# A minibinder for a ribosomal protein acetyltransferase

The surface this binder covers runs from a polar, partly charged helix across to a strand and its adjoining loop. It belongs to ribosomal protein S18-alanine N-acetyltransferase from Betaproteobacteria, and the binder is a helical, 66-residue design. Every structure and binding effect here is computed rather than measured.

Target: MTSLNFATTTIALMQPQDLPAVIEIERQSNSHPWTERNFRDAITSGYLSLVAREHGEICAFAIARAVVDEAELLLIAVAPSQRRQGVAALLWIELAQRLQITGATKVFLEVRASNVPARSFYASRGFSQVGVRKNYYPNGVHNGDREHAVQMQVTL

Starting binder: MKKKKFTEKEVRKFFKKLFKILFKFIDFVMENKKDNDDDEKILEILRYRYNALKEIYREIMRELRR

Backbone model:
């Protein structure tokens, strides 16, 4: 049934040379994207930073940081052409396993209240809402028109 | 009236709280920074301090596990 000869999805640690592709995915996924400096700081600070590749091309990335026995999922994004193909779930599974190996027992994240697809994805991974930060995210160029962040957590 | 020495659990709890506060400040600076050199210097200082605190935590944990 699955006789395709294309390369399988591979997941590896993000390297500095990966940043052009990662930044492009971030720009396509986030209205207020991380800068190149932010990504470089994440790598230098030892945040768990992963890329997923299909057919040799980076199609997704995730960044988390361990905080003693907990972790924060800071970013997870998939290139628009690869959405709905399960890459985000594969990335999350690998990220969670690596975080668990470091001793993390819970993962926290924050997501825009309006980002229903992301919230649904996180719920499907076992995350539940535990709070709201009012007016946390900037919302375009509108000063004072900020969006709430939903706080979610999962126990590993 | 006896005093216990620091446990690994107590040290983990203390440093977890400390790192969470530091990350909240880092996130605040990143979210509110303007494109100028002063804000980038603040982030550089915070990253340096975070790395130094991580090393202190690791050293303390090694001593407690001896």
């Amino acid at each position: 049934m699955t006789s395709l000869n294309f390369a399988t999805t591979t997941i590896a640690l993000m390297q500095p040379q990966d940043l052009p592709a990662v930044i492009e995915i971030e720009r396509q996924s986030n209205s207020h994207p991380w800068t190149e400096r932010n990504f470089r700081d994440a790598i230098t600070s030892g945040y768990l930073s992963l890329v997923a590749r299909e057919h040799g091309e980076i199609c997704a990335f995730a960044i988390a940081r361990a905080v003693v026995d907990e972790a924060e999922l800071l970013l997870i994004a998939v290139a628009p052409s690869q959405r709905r193909q399960g890459v985000a779930a594969l990335l999350w599974i690998e990220l969670a396993q690596r975080l668990q190996i470091t001793g993390a027992t819970k993962v926290f994240l924050e997501v825009r209240a309006s980002n229903v697809p992301a919230r649904s994805f996180y719920a499907s991974r076992g995350f539940s809402q535990v709070g709201v930060r009012k007016n946390y995210y900037p919302n375009g160029v509108h000063n004072g028109d900020r969006e709430h962040a939903v706080q979610m957590q999962v126990t590993l | 009236m006896k005093k216990k020495k620091f446990t690994e659990k107590e040290v983990r709890k203390f440093f977890k709280k400390l790192f969470k506060i530091l990350f909240k400040f880092i996130d605040f600076v990143m979210e509110n920074k303007k494109d100028n050199d002063d804000d980038e210097k603040i982030l550089e200082i915070l990253r340096y301090r975070y790395n130094a605190l991580k090393e202190i935590y690791r050293e303390i944990m090694r001593e407690l596990r001896r």

Each mutant is made from, and compared with, the parent sequence, meaning the best design so far.

## 1. M30->Y

After M30->Y, the binder is predicted to hold the target more tightly than the parent sequence does. Methionine, on the binder's first helix, rests against target N38. Tyrosine keeps that contact and also packs on target D41 and hydrogen-bonds to it, so a ring with a polar tip seems to suit this polar helix. Binder F23 loses touch with target Y47, but the mutation is kept.

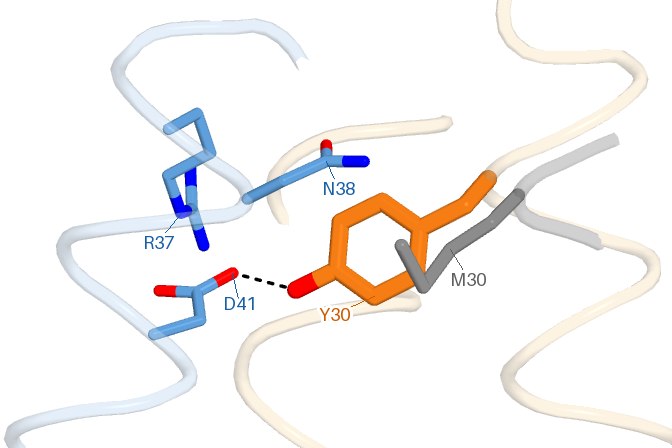
M30->Y beside target R37, N38 and D41, with the old side chain gray, the new one orange and target residues blue. The close-ups each come from a single predicted structure, whose polar contacts are dashed; the text counts only contacts that most of the models share.

## 2. K16->R/K20->R/F23->I/Y30->I

Following K16->R/K20->R/F23->I/Y30->I, the target is expected to be bound far worse, and no reliable complex emerges. In the parent, both lysines pair with target E70, F23 lies on target R65 and V67, and Y30 bonds to target D41. The arginines preserve charge, while the isoleucines give up aromatic surface and a hydroxyl. Those losses may matter, but no mutation is isolated.

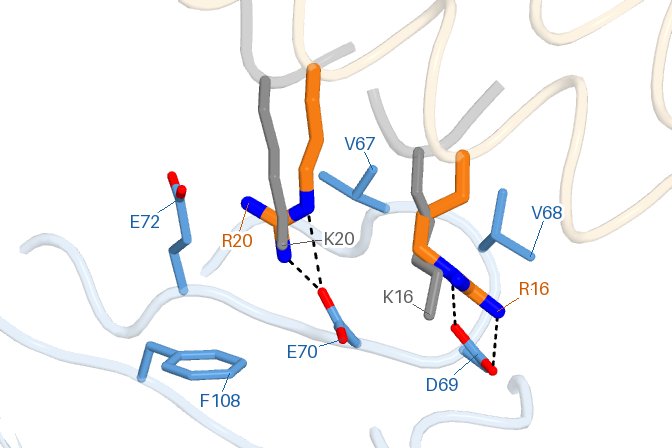
K16->R and K20->R near target V67, V68, D69 and E70.

## 3. K20->N/D27->Q

Versus the parent sequence, K20->N/D27->Q is probably the weaker binder, and its placement is uncertain. Neutral amides remove two salt bridges from the first helix, K20 to target E70 and D27 to target R65. Either substitution could be responsible.

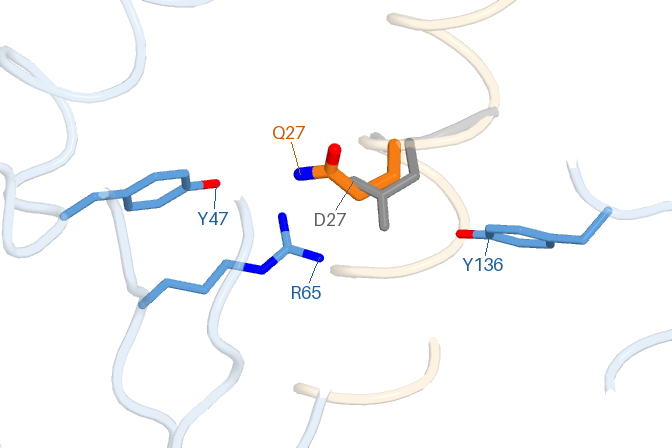
D27->Q, overlaid on the parent pose, near target Y47, R65 and Y136.

## 4. F15->L/Y30->E/E40->T/L43->F

If F15->L/Y30->E/E40->T/L43->F is engineered into this binder, the target should find it a much looser partner. No dependable pose results. Binder F15 and L43 only graze the target in the parent. The likelier culprits are glutamate at 30, which would put an acid beside target D41, and threonine at 40, which forfeits a salt bridge to target R37.

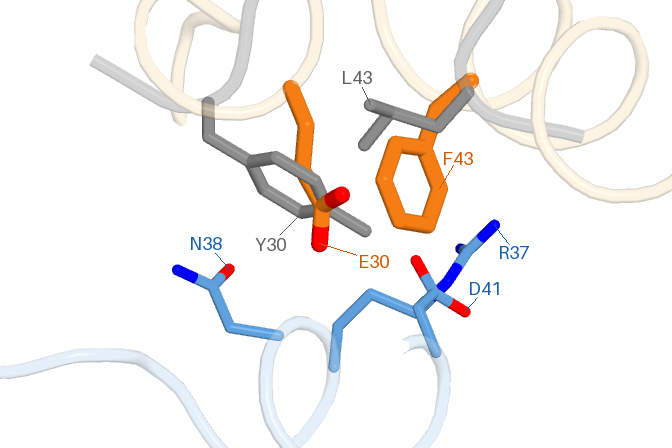
Y30->E and L43->F, overlaid on the parent pose, near target R37, N38 and D41.

## 5. D27->K

The D27->K mutant should bind far less avidly than the parent sequence, and it cannot be placed with confidence. Aspartate pairs with target R65, so lysine plausibly turns an attraction into a repulsion.

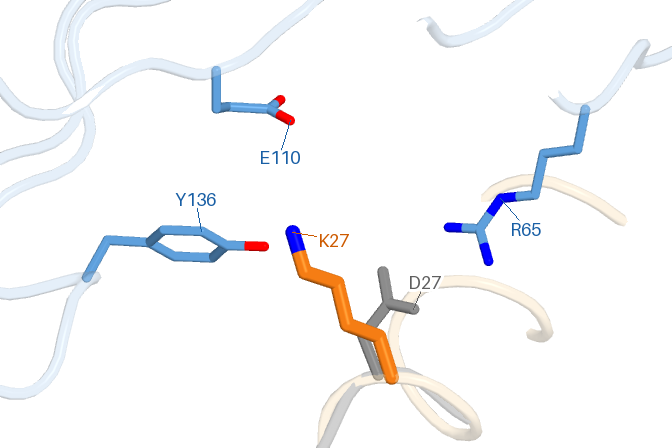
D27->K, overlaid on the parent pose, near target R65, E110 and Y136.

## 6. R12->K/F23->L

After R12->K/F23->L, the modelled binder grips more tightly than the parent sequence, and both mutations are carried forward. Lysine packs on target V68 as arginine did. Leucine stays on target R65 but lets go of V67, and binder E31 loses a salt bridge to target R146. The contacts do not explain the gain, though the ring at 23 is evidently dispensable.

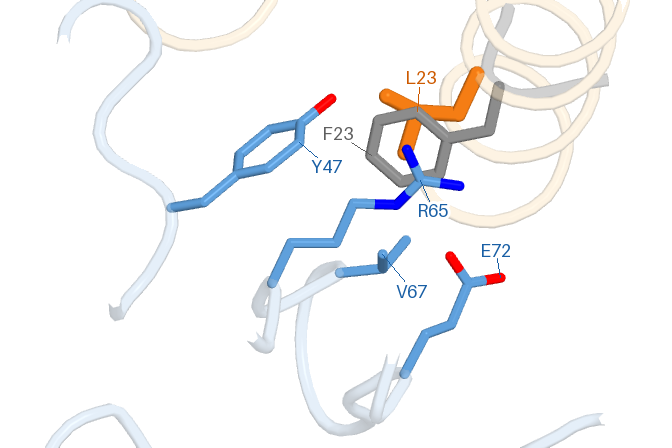
F23->L beside target Y47, R65, V67 and E72.

## 7. D27->S

Following D27->S, predicted binding is far worse than the parent's, with no convincing pose. Serine gives up the salt bridge to target R65, but it is also shorter than aspartate, so charge need not be the whole explanation.

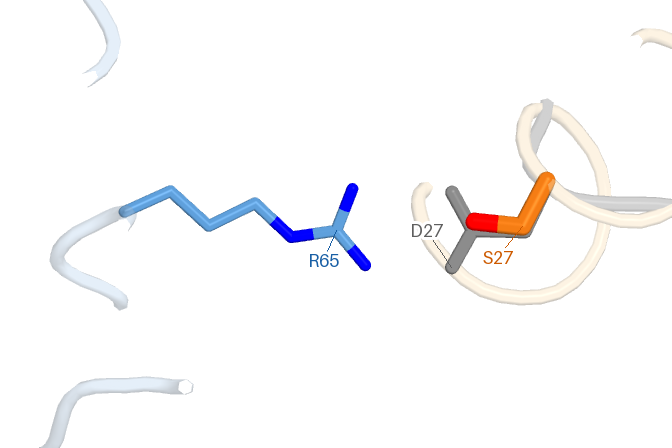
D27->S, overlaid on the parent pose, near target R65.

## 8. Y30->L/L43->M

Versus the parent sequence, Y30->L/L43->M is probably the weaker binder. Leucine at 30 only brushes target N38 and D41 and cannot hydrogen-bond, the likeliest cost. Methionine, on the second helix, trades a faint contact with target R37 for one with D41. Binder D35 gains a salt bridge to target R37, but binder K33 brings a like charge close to it.

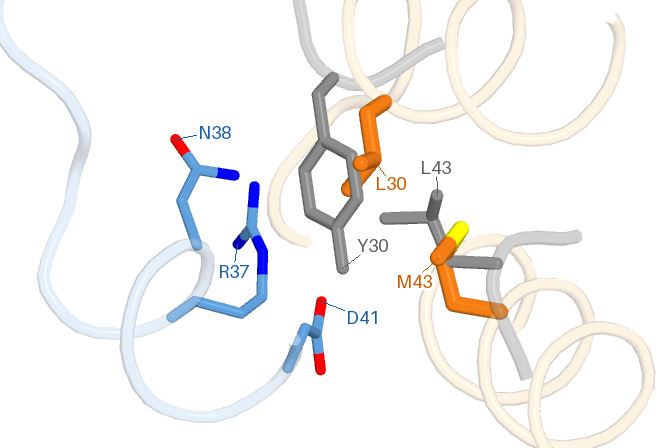
Y30->L and L43->M beside target R37, N38 and D41.

## 9. E44->N

If E44->N is introduced, the target is expected to find the binder a much looser partner, with no well-defined pose. This second-helix glutamate hardly touches target R37, so direct contacts do not account for the drop. Longer-range attraction may contribute, as may asparagine's poorer fit in helices.

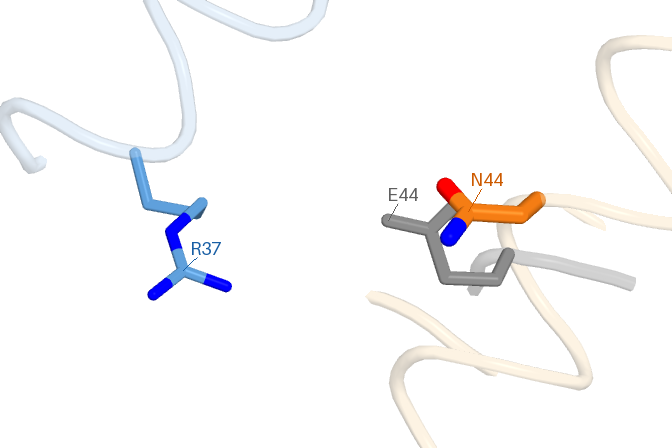
E44->N near target R37.

## 10. F19->L/R47->L

The F19->L/R47->L mutant should bind more avidly than the parent sequence, and takes its place. Leucine at 19 meets target V67 and V68 more lightly than phenylalanine, while binder K20 settles on V67. Leucine at 47 still packs on target D41 but gives up a salt bridge to it and a hydrogen bond to target T44. It also removes a positive charge near target R37, which may compensate.

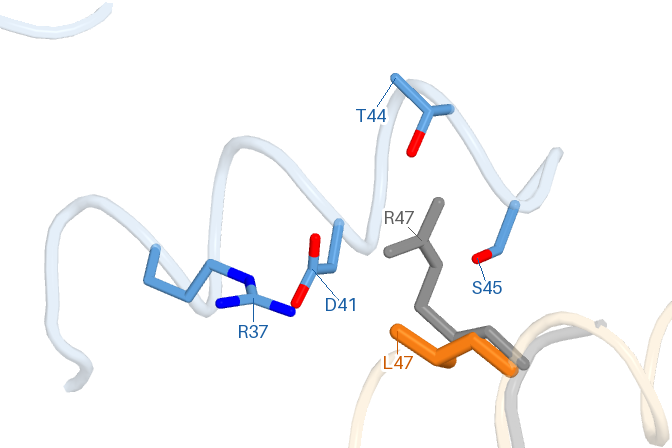
R47->L beside target R37, D41, T44 and S45.

## 11. L19->F/L43->F/E44->A/L47->A

After L19->F/L43->F/E44->A/L47->A, the binder is predicted to hold on far more loosely, and no trustworthy complex forms. Phenylalanine returns beside target V67 and V68, another ring replaces the leucine on target R37, and alanine shortens the side chain on target D41. Losing binder E44 again is suspicious, but the effects cannot be separated.

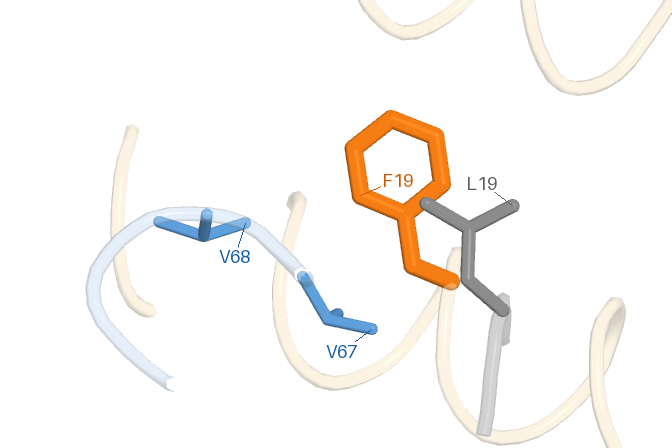
L19->F near target V67 and V68.

## 12. K12->L/L23->M/E44->Q/L47->F

Following K12->L/L23->M/E44->Q/L47->F, the target is expected to be bound far worse, again without a credible pose. Three side chains that pack on target V68, R65 and D41 change at once. Glutamine at 44 keeps the length and drops the charge, hinting that the acid matters without establishing it.

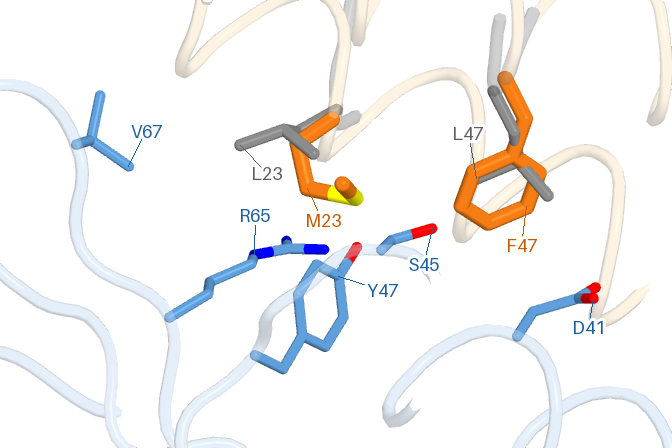
L23->M and L47->F, overlaid on the parent pose, near target D41, S45, Y47, R65 and V67.

## 13. E31->N/L47->R

Versus the parent sequence, E31->N/L47->R is probably the weaker binder. Arginine regains its salt bridge to target D41, along with its unfavorable closeness to target R37. Asparagine skims target Y136, where glutamate had no lasting contact. Binder K20 and Y50 also come off target V67 and Y47, respectively, so the loss may be spread out.

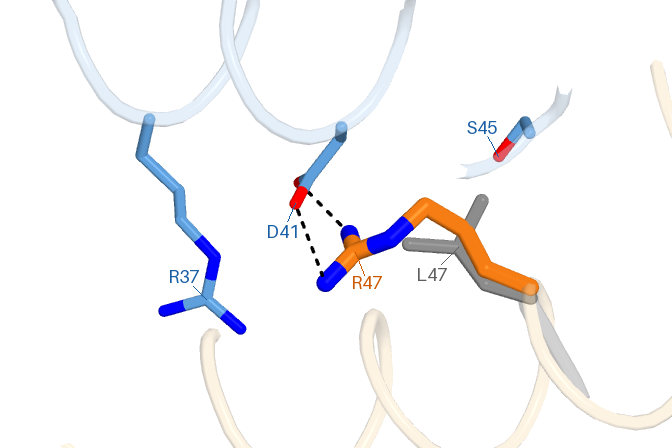
L47->R beside target R37, D41 and S45.

## 14. I26->K/K33->G/L47->R/K54->M

If I26->K/K33->G/L47->R/K54->M is built in, the target should find the binder a tighter partner, and all four are kept. Isoleucine at 26 has no steady contact, whereas lysine pairs with target D41 and hydrogen-bonds to S45 and Y47. Methionine at 54 exchanges a hydrogen bond to the target's S45 backbone for packing on nonpolar A66 and V68.

Arginine at 47 now bridges to target D41 and lies on T44 and S45 without crowding R37. Loop position 33 stays off the target, while nearby binder D35 pairs with target R37. Several of these changes could share the credit.

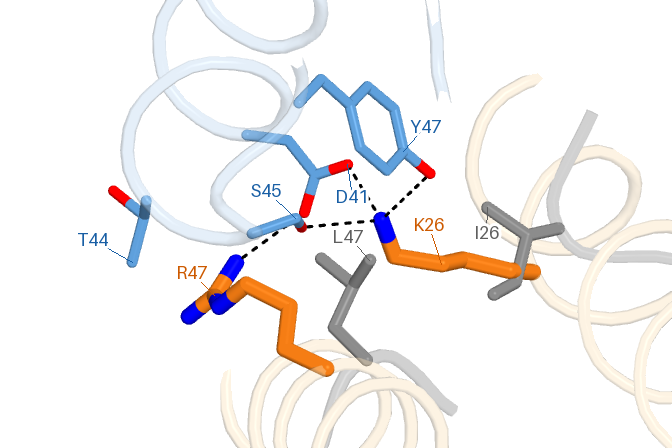
L47->R and I26->K beside target D41, T44, S45 and Y47.

## 15. K26->S/D35->Y

The K26->S/D35->Y mutant should bind less avidly than the parent sequence. Neither new side chain keeps a stable contact. Serine appears too short for the lysine's network with target D41, S45 and Y47, and tyrosine lacks the charge to pair with target R37. Either loss could explain the result.

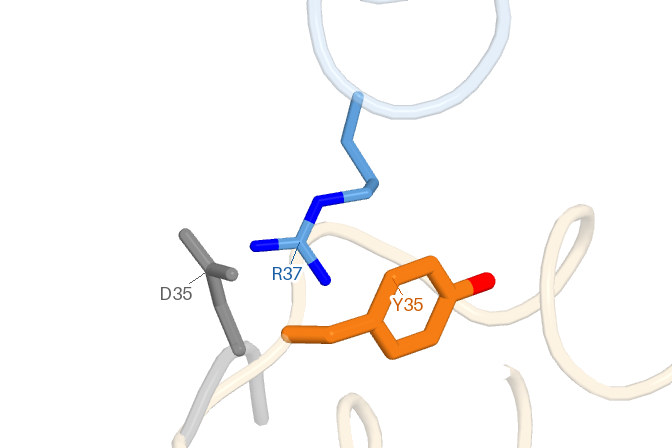
D35->Y near target R37.

## 16. D27->N/R47->G

After D27->N/R47->G, the binder is predicted to hold on more tightly and becomes the parent sequence. Yet the salt bridges from these positions to target R65 and D41 both vanish, as does binder K20's to target E70. In exchange, binder L19 packs on target V67, Y30 hydrogen-bonds to target N38, and E40 pairs with target R40. Removing the bulky arginine may let the helices seat differently. The charge at 27 is dispensable here, so its loss alone may not explain the earlier serine result.

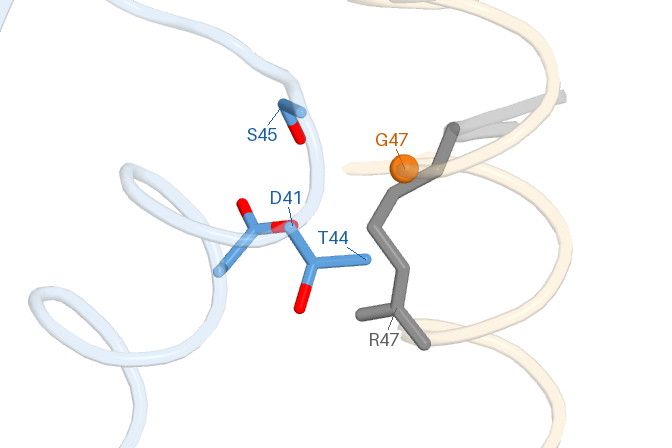
R47->G beside target D41, T44 and S45.

## 17. K16->R/G47->R

Following K16->R/G47->R, predicted binding is worse than the parent's. Arginine at 16 reproduces lysine's contacts with target V68, D69 and E70, and arginine at 47 recovers the salt bridge to target D41. However, binder K12, L19 and Y30 lose contacts with target D69, V67 and R37, respectively. A local gain seems to cost fit elsewhere.

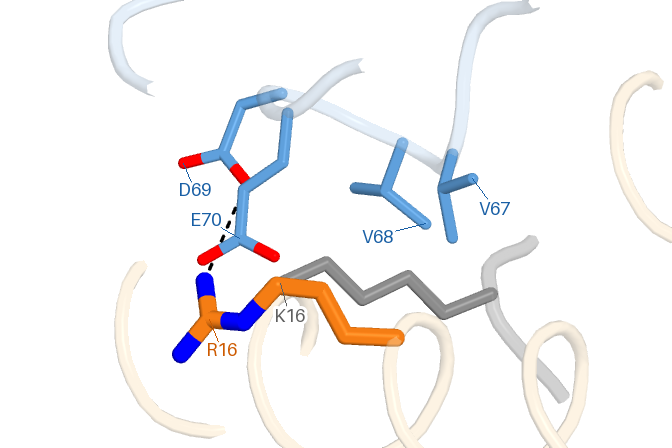
K16->R beside target V67, V68, D69 and E70.

## What this target wants

The best design is mutant 16, predicted to bind far better than the starting binder, with a confidently modelled interface.

Final binder: MKKKKFTEKEVKKFFKKLLKILLKFKNFVYENGKDNDDDEKILEILGYRYNALMEIYREIMRELRR

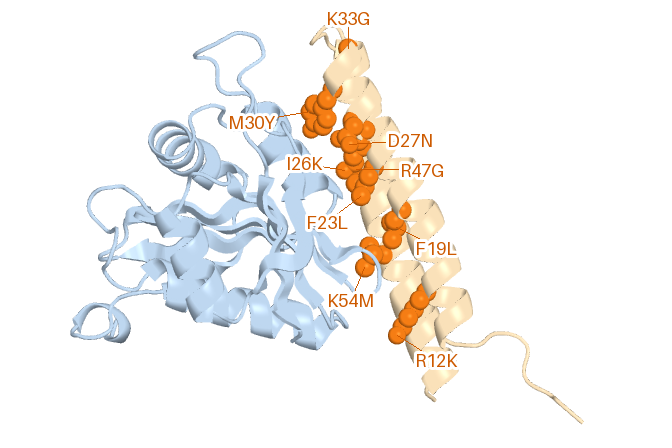
The final complex, with the target pale blue, the binder pale orange and side chains that differ from the start as orange spheres.

Along the target's helix, the predictions favor polar partners: a tyrosine at binder position 30 bonding to N38 and D41, a lysine at 26 reaching D41, S45 and Y47, and acids at 35 and 40 facing R37. Along the strand and loop, they favor nonpolar packing from binder L19, L23, Y50, M54 and Y57 over target R65 through V68, with binder K12 and K16 meeting the acidic D69 and E70.

They argue against lysine or serine at binder position 27, replacing Y30, or disturbing E44, despite its faint contact. Position 47 depends on its surroundings and is never changed alone, but the best design has glycine there. An extra salt bridge appears worthwhile only if the rest of the interface stays seated.